The target is a tail fiber assembly protein from Yersinia enterocolitica: PSPSQKAVFISQAKIDKSKLMSDASDKIETLKDRIEAGQDKTAELTLWKSYRIALDDVDVSAAPDIEWPVAPDAVSTEA

The starting antibody Fv, numbered sequentially along each chain, is: VH: QVQLQQSAAELARPGASVKMSCKASGYFFPMYRIHWVKQRPGQGLEWIGYIMAVLDETEYNQNFKDKTTLTADKSSSTAYMQLNSLTSEDSAVYYCARFRKLVEDNYWGQGTLVTVSA VL: DIVLTQSPASLAVSLGQRATISCRASESLIDKGNNLLNWFQQTPGQPPKLLIYGASNLASGVPARFSGSGSGTDFSLNIHPMEEDDTAMYFCQQLRKHPLTFGGGTKLEIK

Modelled complex:
Amino acid sequence: PSPSQKAVFISQAKIDKSKLMSDASDKIETLKDRIEAGQDKTAELTLWKSYRIALDDVDVSAAPDIEWPVAPDAVSTEA
Amino acid sequence: QVQLQQSAAELARPGASVKMSCKASGYFFPMYRIHWVKQRPGQGLEWIGYIMAVLDETEYNQNFKDKTTLTADKSSSTAYMQLNSLTSEDSAVYYCARFRKLVEDNYWGQGTLVTVSA
Amino acid sequence: DIVLTQSPASLAVSLGQRATISCRASESLIDKGNNLLNWFQQTPGQPPKLLIYGASNLASGVPARFSGSGSGTDFSLNIHPMEEDDTAMYFCQQLRKHPLTFGGGTKLEIK
Repeated sequence: PSPSQKAVFISQAKIDKSKLMSDASDKIETLKDRIEAGQDKTAELTLWKSYRIALDDVDVSAAPDIEWPVAPDAVSTEA
Repeated sequence: QVQLQQSAAELARPGASVKMSCKASGYFFPMYRIHWVKQRPGQGLEWIGYIMAVLDETEYNQNFKDKTTLTADKSSSTAYMQLNSLTSEDSAVYYCARFRKLVEDNYWGQGTLVTVSA
Repeated sequence: DIVLTQSPASLAVSLGQRATISCRASESLIDKGNNLLNWFQQTPGQPPKLLIYGASNLASGVPARFSGSGSGTDFSLNIHPMEEDDTAMYFCQQLRKHPLTFGGGTKLEIK
């Protein structure tokens, strides 16, 4: 892509990453609360923390060729 | 670019063990199941099992649970499969793969040939 | 275990014609309304290549001449028109339950 097109892709990727990070953080905090309330959520929390690490590692300057990590919500597609 | 790079072919004697590797790159290795599949020459594909490193979770096809050991090293993004007590029936190509259901997420290593010969 | 039976075991098709490969499952492959069946192409010395997922969805980069159909226990892979590059082994795979299983394969070649 042109330098102008590249800048647009990078800007959108920054927005996408920020949103996904925020959603992951919210989910992690809710899971911590559920564990404190006695629910069995330890495996799910581990997955969400790992997902947030993977998101943090995303290099937005590689847009549009980014391999976005798959959110743990997509666990129903696990084979 | 998601890639799974498998270790070189193995030539082994009956009764020995071999350990092969599957090095992942281009994605966050620990969060995905790595599946292992056996293919004997001119025959179909058999699912061996999977490992998911982040949860230290394994599952084995019952036919392989006494034959195989699946391990992973998160720091090197590498999954391993060890085959024990080799017989001629273990001569095959062994694939590692990352695949999911209902989506096109589907990546295979190039295969590791194991030849068991007296 | 879910057994997948492919037919025919071998098939020769003239260039430009239709090839149809069948996969029959010993149990329904439907889970939450979705058919958990994939189709793969494999050429000698290469790993399997995904063609169709979810019984009927064409994978990215796969020519539109490949299509999948069927539901429940009976599935088909269609290739039309047949081209030289389509000479290969074809396998179905079920992902409804463990152990994951594959069909026995169909060898497809140009007549």

All structures and binding changes here are computed predictions, not measurements.

## Heavy R100G and light L100I

Heavy R100 forms a salt bridge with target E78 and hydrogen-bonds to T77 and the A74 backbone, while light L100 grazes target A79. What happens with heavy R100G and light L100I?

Predicted binding is sharply reduced, and the model cannot place the antibody reliably. Losing arginine's charge and hydrogen bonds is the likelier cause, though the replacements are not separated. The starting design remains the reference.

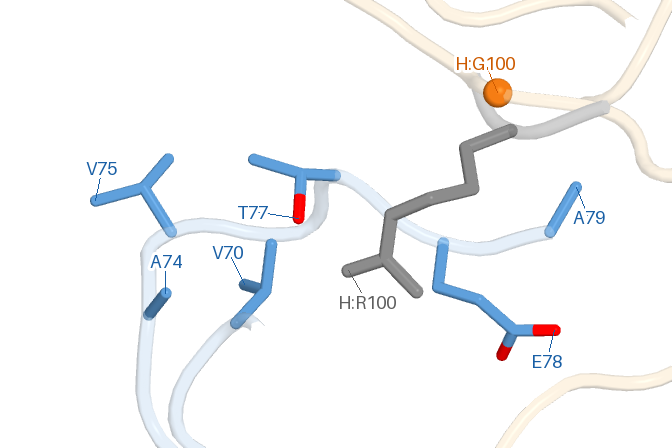
Heavy R100G is shown near target A74, T77 and E78, with the old side chain gray, the new one orange and target residues blue. Dashes in these pictures mark polar contacts in a single prediction; only those that persist from model to model count as bonds in the text.

## Heavy V54N and light L95M

Heavy V54 brushes target T46, L47 and S50, and light L95 brushes target A79. How do heavy V54N and light L95M fare?

The pair is predicted to diminish binding and is dropped. Heavy N54 hydrogen-bonds to target S50 and light M95 stays peripheral, but heavy V2 and Y32 lose their contacts with target E67 and V70. One new hydrogen bond need not improve the whole interface.

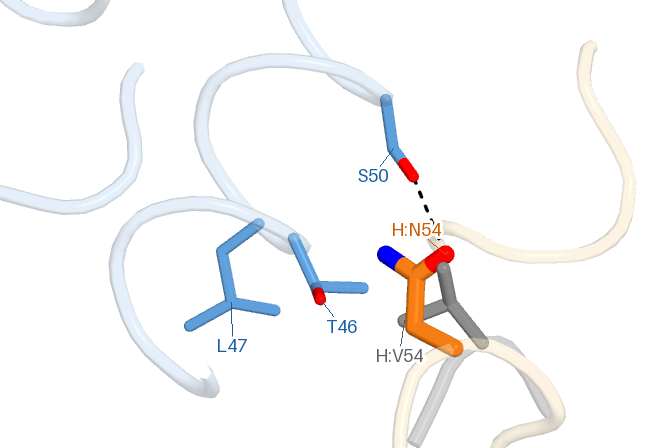
Heavy V54N appears with target T46, L47 and S50.

## Heavy F28W and R100Y

Heavy F28 lies against target S50, I53 and A54, and heavy R100 pairs with target E78. What do F28W and R100Y do?

This design is less likely to bind, by the model, and its pose is uncertain. Tyrosine cannot form the salt bridge, and tryptophan may crowd the target helix. Neither is kept.

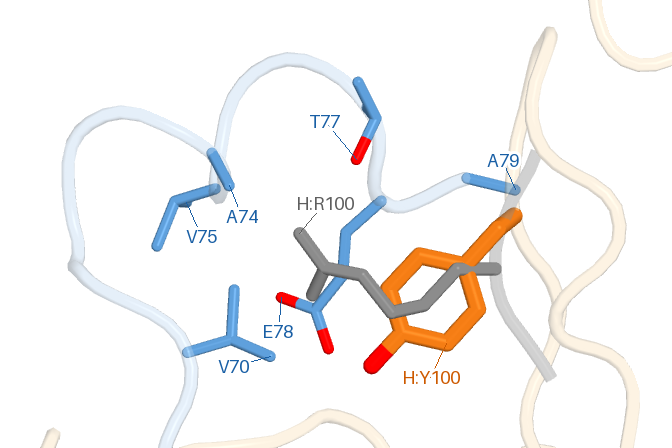
Heavy R100Y is drawn beside target A74, T77 and E78.

## Heavy M52W and D105N

Heavy M52 only skims target L47 and E78, while heavy D105 sits near the similarly charged target E67. What follows from M52W and D105N?

Predicted binding is improved, making this the reference. Heavy W52 rests on target L47, and heavy N105 meets target E67. Heavy R100 gains a salt bridge to that glutamate, although heavy V2 and Y32 lose contacts. Fuller hydrophobic packing and relief of charge repulsion could both contribute.

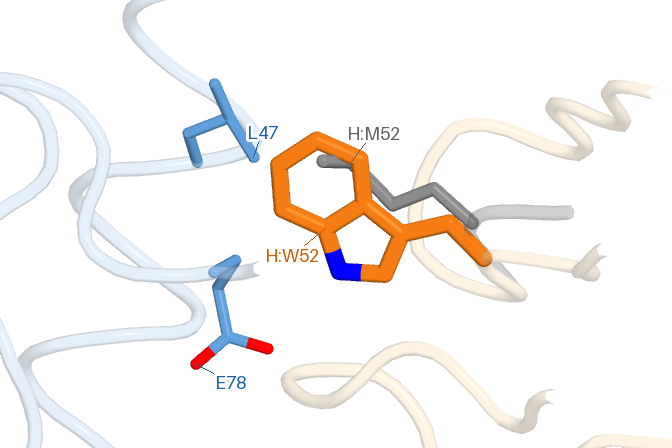
Heavy M52W is shown with target L47 and E78.

## Heavy R98Q and Y107G

In the reference, target E67 has a salt bridge with heavy R98 and a hydrogen bond with heavy Y107. How does the complex respond to R98Q and Y107G?

They are predicted to destabilize it greatly, leaving no dependable pose, and are discarded. Glutamine has no charge and glycine no side chain, so the glutamate probably loses both interactions.

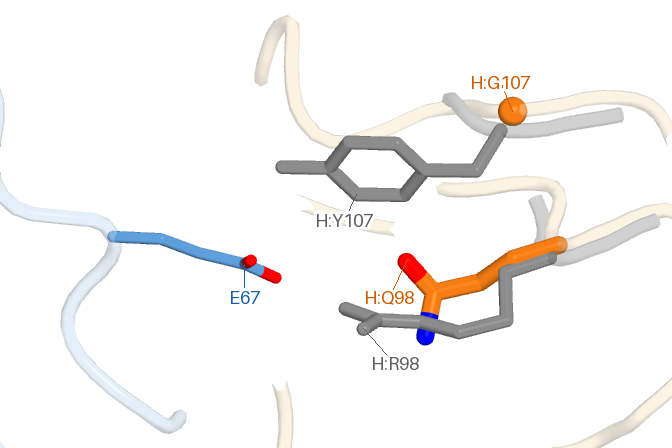
Heavy R98Q and Y107G are laid onto the earlier design's pose beside target E67.

## Heavy R100H and Y107F

Heavy R100 now bridges target E67 and E78 and contacts W68 and V70, while heavy Y107 hydrogen-bonds to target E67. What comes of R100H and Y107F?

Predicted binding falls steeply, with no clear placement, so the reference stands. Histidine is shorter than arginine and mostly neutral, and phenylalanine lacks the hydroxyl. Either could weaken the polar network.

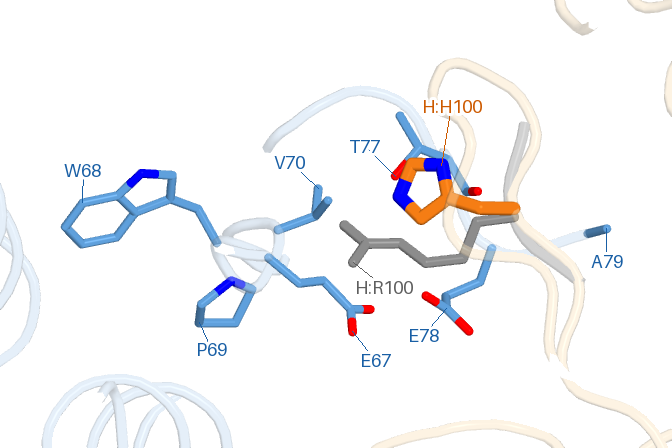
Heavy R100H is overlaid on the earlier design's pose among target E67, W68, V70 and E78.

## Heavy P30I and R33K

Heavy P30 lightly meets target S50, and heavy R33 touches target E78 and hydrogen-bonds to the A79 backbone. Where do P30I and R33K lead?

They are predicted to diminish binding greatly and are set aside. Heavy I30 remains marginal and K33 preserves the arginine's contacts. However, heavy F28 shifts from target S50 and I53 toward P69, and heavy H35 loses its hydrogen bond to target A79. The loop may have moved, perhaps because proline no longer constrains it.

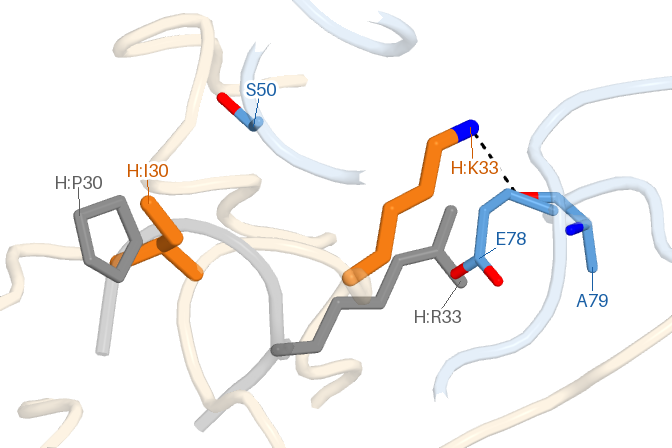
Heavy P30I and R33K appear with target S50, E78 and A79.

## Heavy M31F

Heavy M31 sits against target S50 and Y51. What does M31F change?

The replacement is predicted to stabilize the complex and enters the reference. Heavy F31 retains those contacts and also reaches target A54 and P69. Its broad ring appears to fill the space between the target's helix and loop better than methionine does.

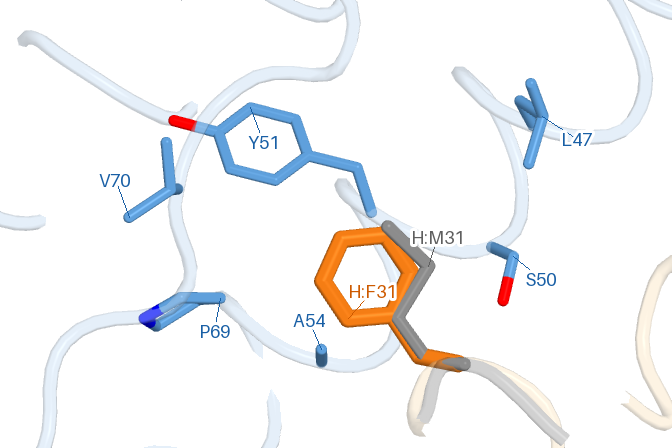
Heavy M31F is drawn among target S50, Y51, A54 and P69.

## Heavy F31M and Y32I

Next to heavy F31, heavy Y32 has only glancing contact with target E67, P69 and E78. What is the effect of F31M with Y32I?

The design is far less likely to bind, by the model, and is dropped. Heavy I32 touches target E78, but heavy M31 gives up target A54 and P69. Heavy V54 and Y107 also lose contacts. Undoing the ring's packing probably explains part of the loss, and isoleucine may add to it.

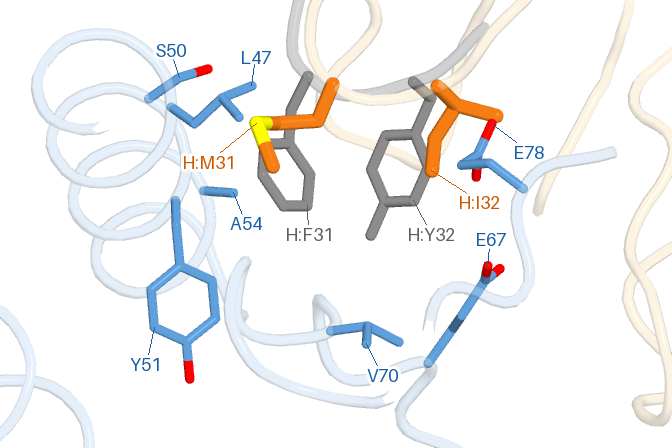
Heavy F31M and Y32I are shown with target S50, Y51, A54 and E78.

## Heavy Y107L

Heavy Y107 donates a hydrogen bond to target E67. What does Y107L do on its own?

Predicted binding is greatly reduced and the pose becomes unreliable, so tyrosine stays. Leucine cannot donate that bond, and neither can the glycine or phenylalanine tried earlier. The hydroxyl probably matters, though the ring may also support the antibody loop.

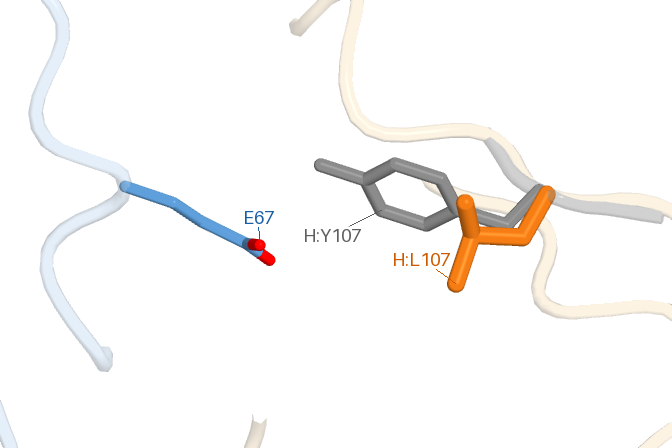
Heavy Y107L is placed on the earlier design's pose next to target E67.

## Heavy F31Y and E57D

Heavy F31 contacts target S50, Y51, A54 and P69, whereas heavy E57 has no lasting target contact. How do F31Y and E57D perform?

They are predicted to boost binding greatly, and both join the reference. Heavy Y31 preserves the ring's packing and adds a hydrogen bond to the target V70 backbone. Heavy D57 still makes no steady contact, so the hydroxyl is the likelier explanation, although it is not tested alone.

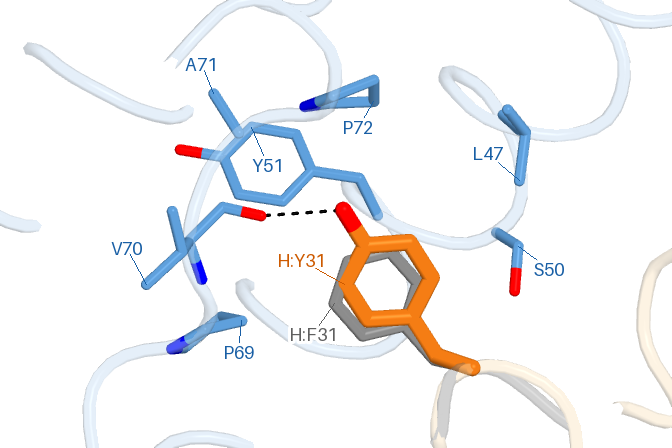
Heavy F31Y appears among target S50, Y51, P69 and V70.

## Heavy F28N

Heavy F28 covers S50, I53 and A54 on the target helix. What happens with F28N?

A large drop in predicted binding keeps phenylalanine in place. Heavy N28 still touches target A54 and hydrogen-bonds to D57, but leaves S50 and I53. The polar bond apparently cannot repay the lost hydrophobic cover.

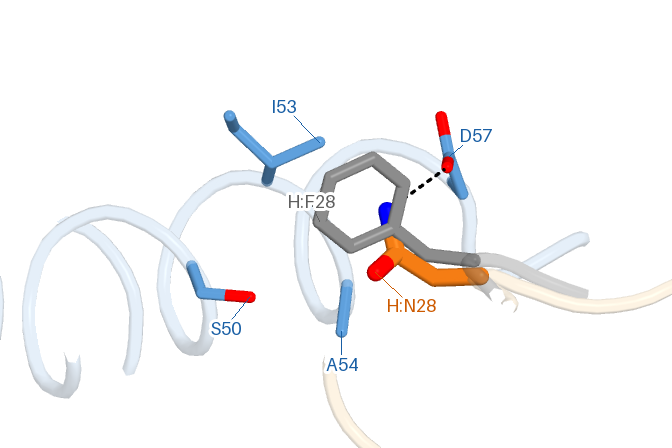
Heavy F28N is shown against target S50, I53, A54 and D57.

## Heavy Y32W

Heavy Y32 skirts target E67, W68, P69 and E78. What does the larger ring of Y32W bring?

It is predicted to destabilize the complex and is not retained. Heavy W32 presses on target E67 and P69, but heavy R33 loses a hydrogen bond to target E78, and heavy R100 loses hydrogen bonding and packing at target T77. The extra bulk may displace these neighbors.

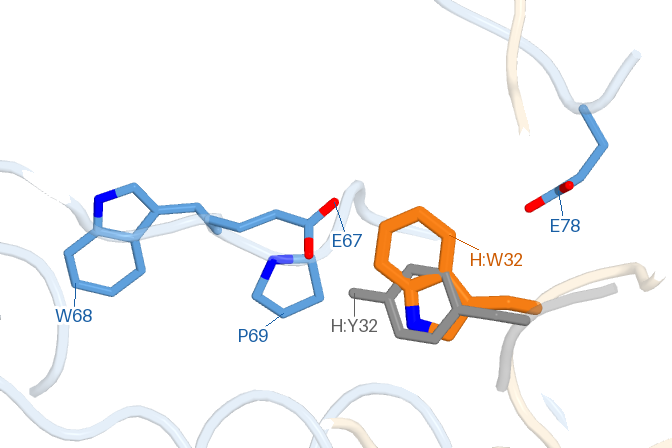
Heavy Y32W is drawn with target E67, W68, P69 and E78.

## Heavy Y31D and light K32R

Heavy Y31 lies between the target's helix and loop, bonded to the V70 backbone, and light K32 grazes target V75. What results from heavy Y31D and light K32R?

The model finds this design much less likely to bind and settles on no pose. Aspartate removes the ring and puts charge against a largely nonpolar patch, which probably outweighs the conservative light-chain replacement. The reference holds.

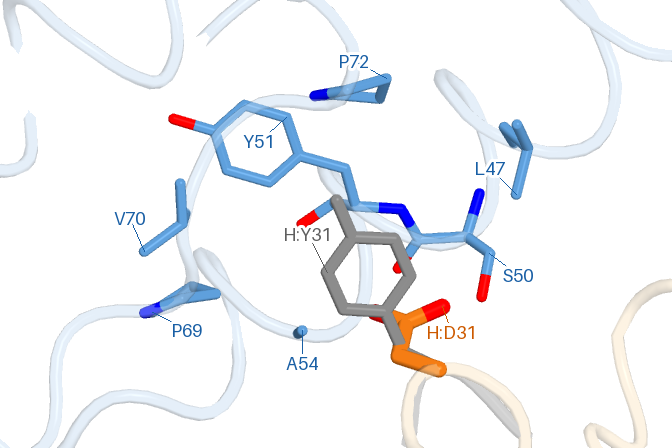
Heavy Y31D is laid onto the earlier design's pose near target Y51, A54, P69 and V70.

## Heavy Y31F and Y107M

Heavy Y31 and Y107 hydrogen-bond to target V70 and E67, respectively. How do Y31F and Y107M turn out?

Predicted binding is strongly reduced, the placement is uncertain, and neither is kept. Both hydroxyls are gone. Since heavy F31 gave a defined complex earlier while Y107L alone did not, heavy M107 is the stronger suspect.

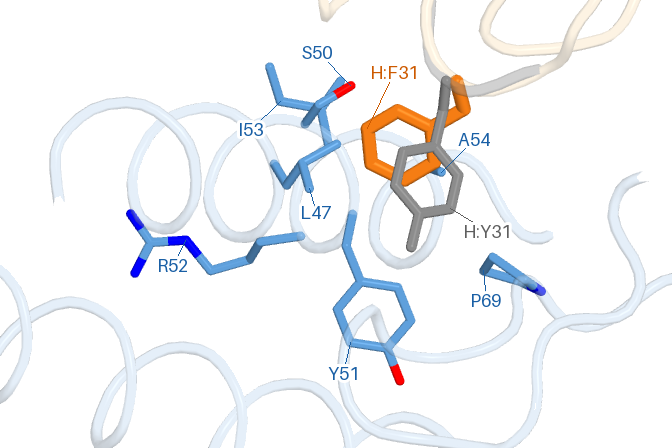
Heavy Y31F is overlaid on the earlier design's pose beside target S50, Y51, A54 and P69.

## Heavy F28I

The ring of heavy F28 rests on target S50, I53 and A54. What about F28I, which keeps the position hydrophobic?

It is predicted to diminish binding severely, with no trustworthy pose, and is dropped. Taken with the asparagine and tryptophan designs, this suggests that phenylalanine's size and flat shape matter as well as its hydrophobicity.

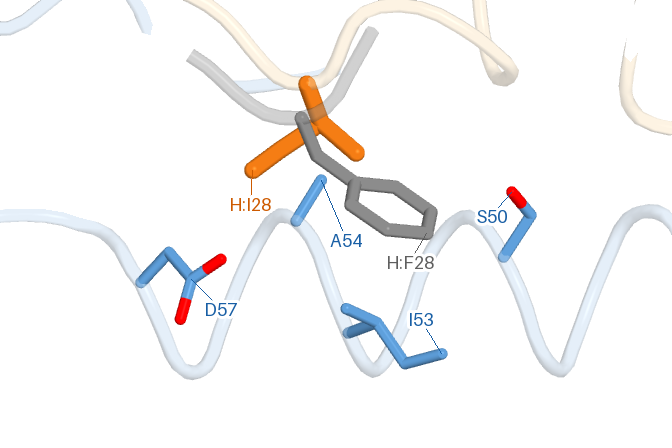
Heavy F28I appears with target S50, I53, A54 and D57.

## What the target wants

The best design carries heavy M31Y, M52W, E57D and D105N. It has a confidently modelled interface and is predicted to bind far better than the starting design: VH: QVQLQQSAAELARPGASVKMSCKASGYFFPYYRIHWVKQRPGQGLEWIGYIWAVLDDTEYNQNFKDKTTLTADKSSSTAYMQLNSLTSEDSAVYYCARFRKLVENNYWGQGTLVTVSA VL: DIVLTQSPASLAVSLGQRATISCRASESLIDKGNNLLNWFQQTPGQPPKLLIYGASNLASGVPARFSGSGSGTDFSLNIHPMEEDDTAMYFCQQLRKHPLTFGGGTKLEIK

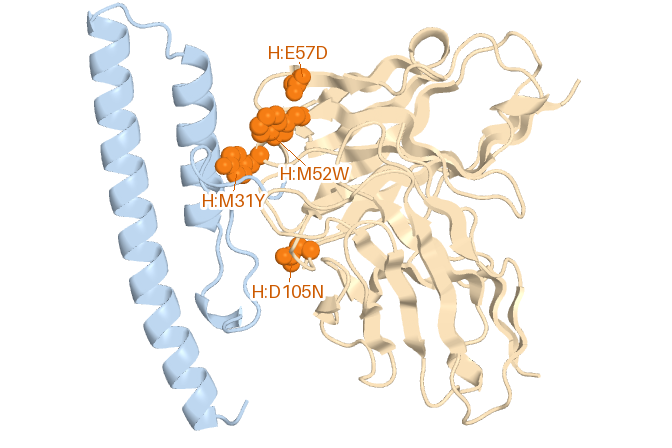
The whole final complex is shown with the target pale blue, the binder pale orange and side chains that differ from the start as orange spheres.

Along the target helix from A43 to A54, the predictions favor well-fitted hydrophobic side chains: heavy F28 over I53 and A54, and heavy W52, V54 and L55 around L47. Heavy 31 is best served by tyrosine, whose ring spans target Y51 and P69 while also bonding to the V70 backbone.

Around target E67 and E78, they favor positive charge and hydrogen-bond donors: heavy R98, R100 and Y107, with neutral N105 alongside. Heavy R33, H35 and K101 hold the target's T77 to A79 end, largely through its backbone.

The predictions argue against losing the rings at heavy 28 and 31, replacing heavy Y107 or enlarging heavy Y32. Replacing heavy R98 or R100, or placing negative charge beside target E67, also looks unfavorable, though that evidence comes only from paired replacements.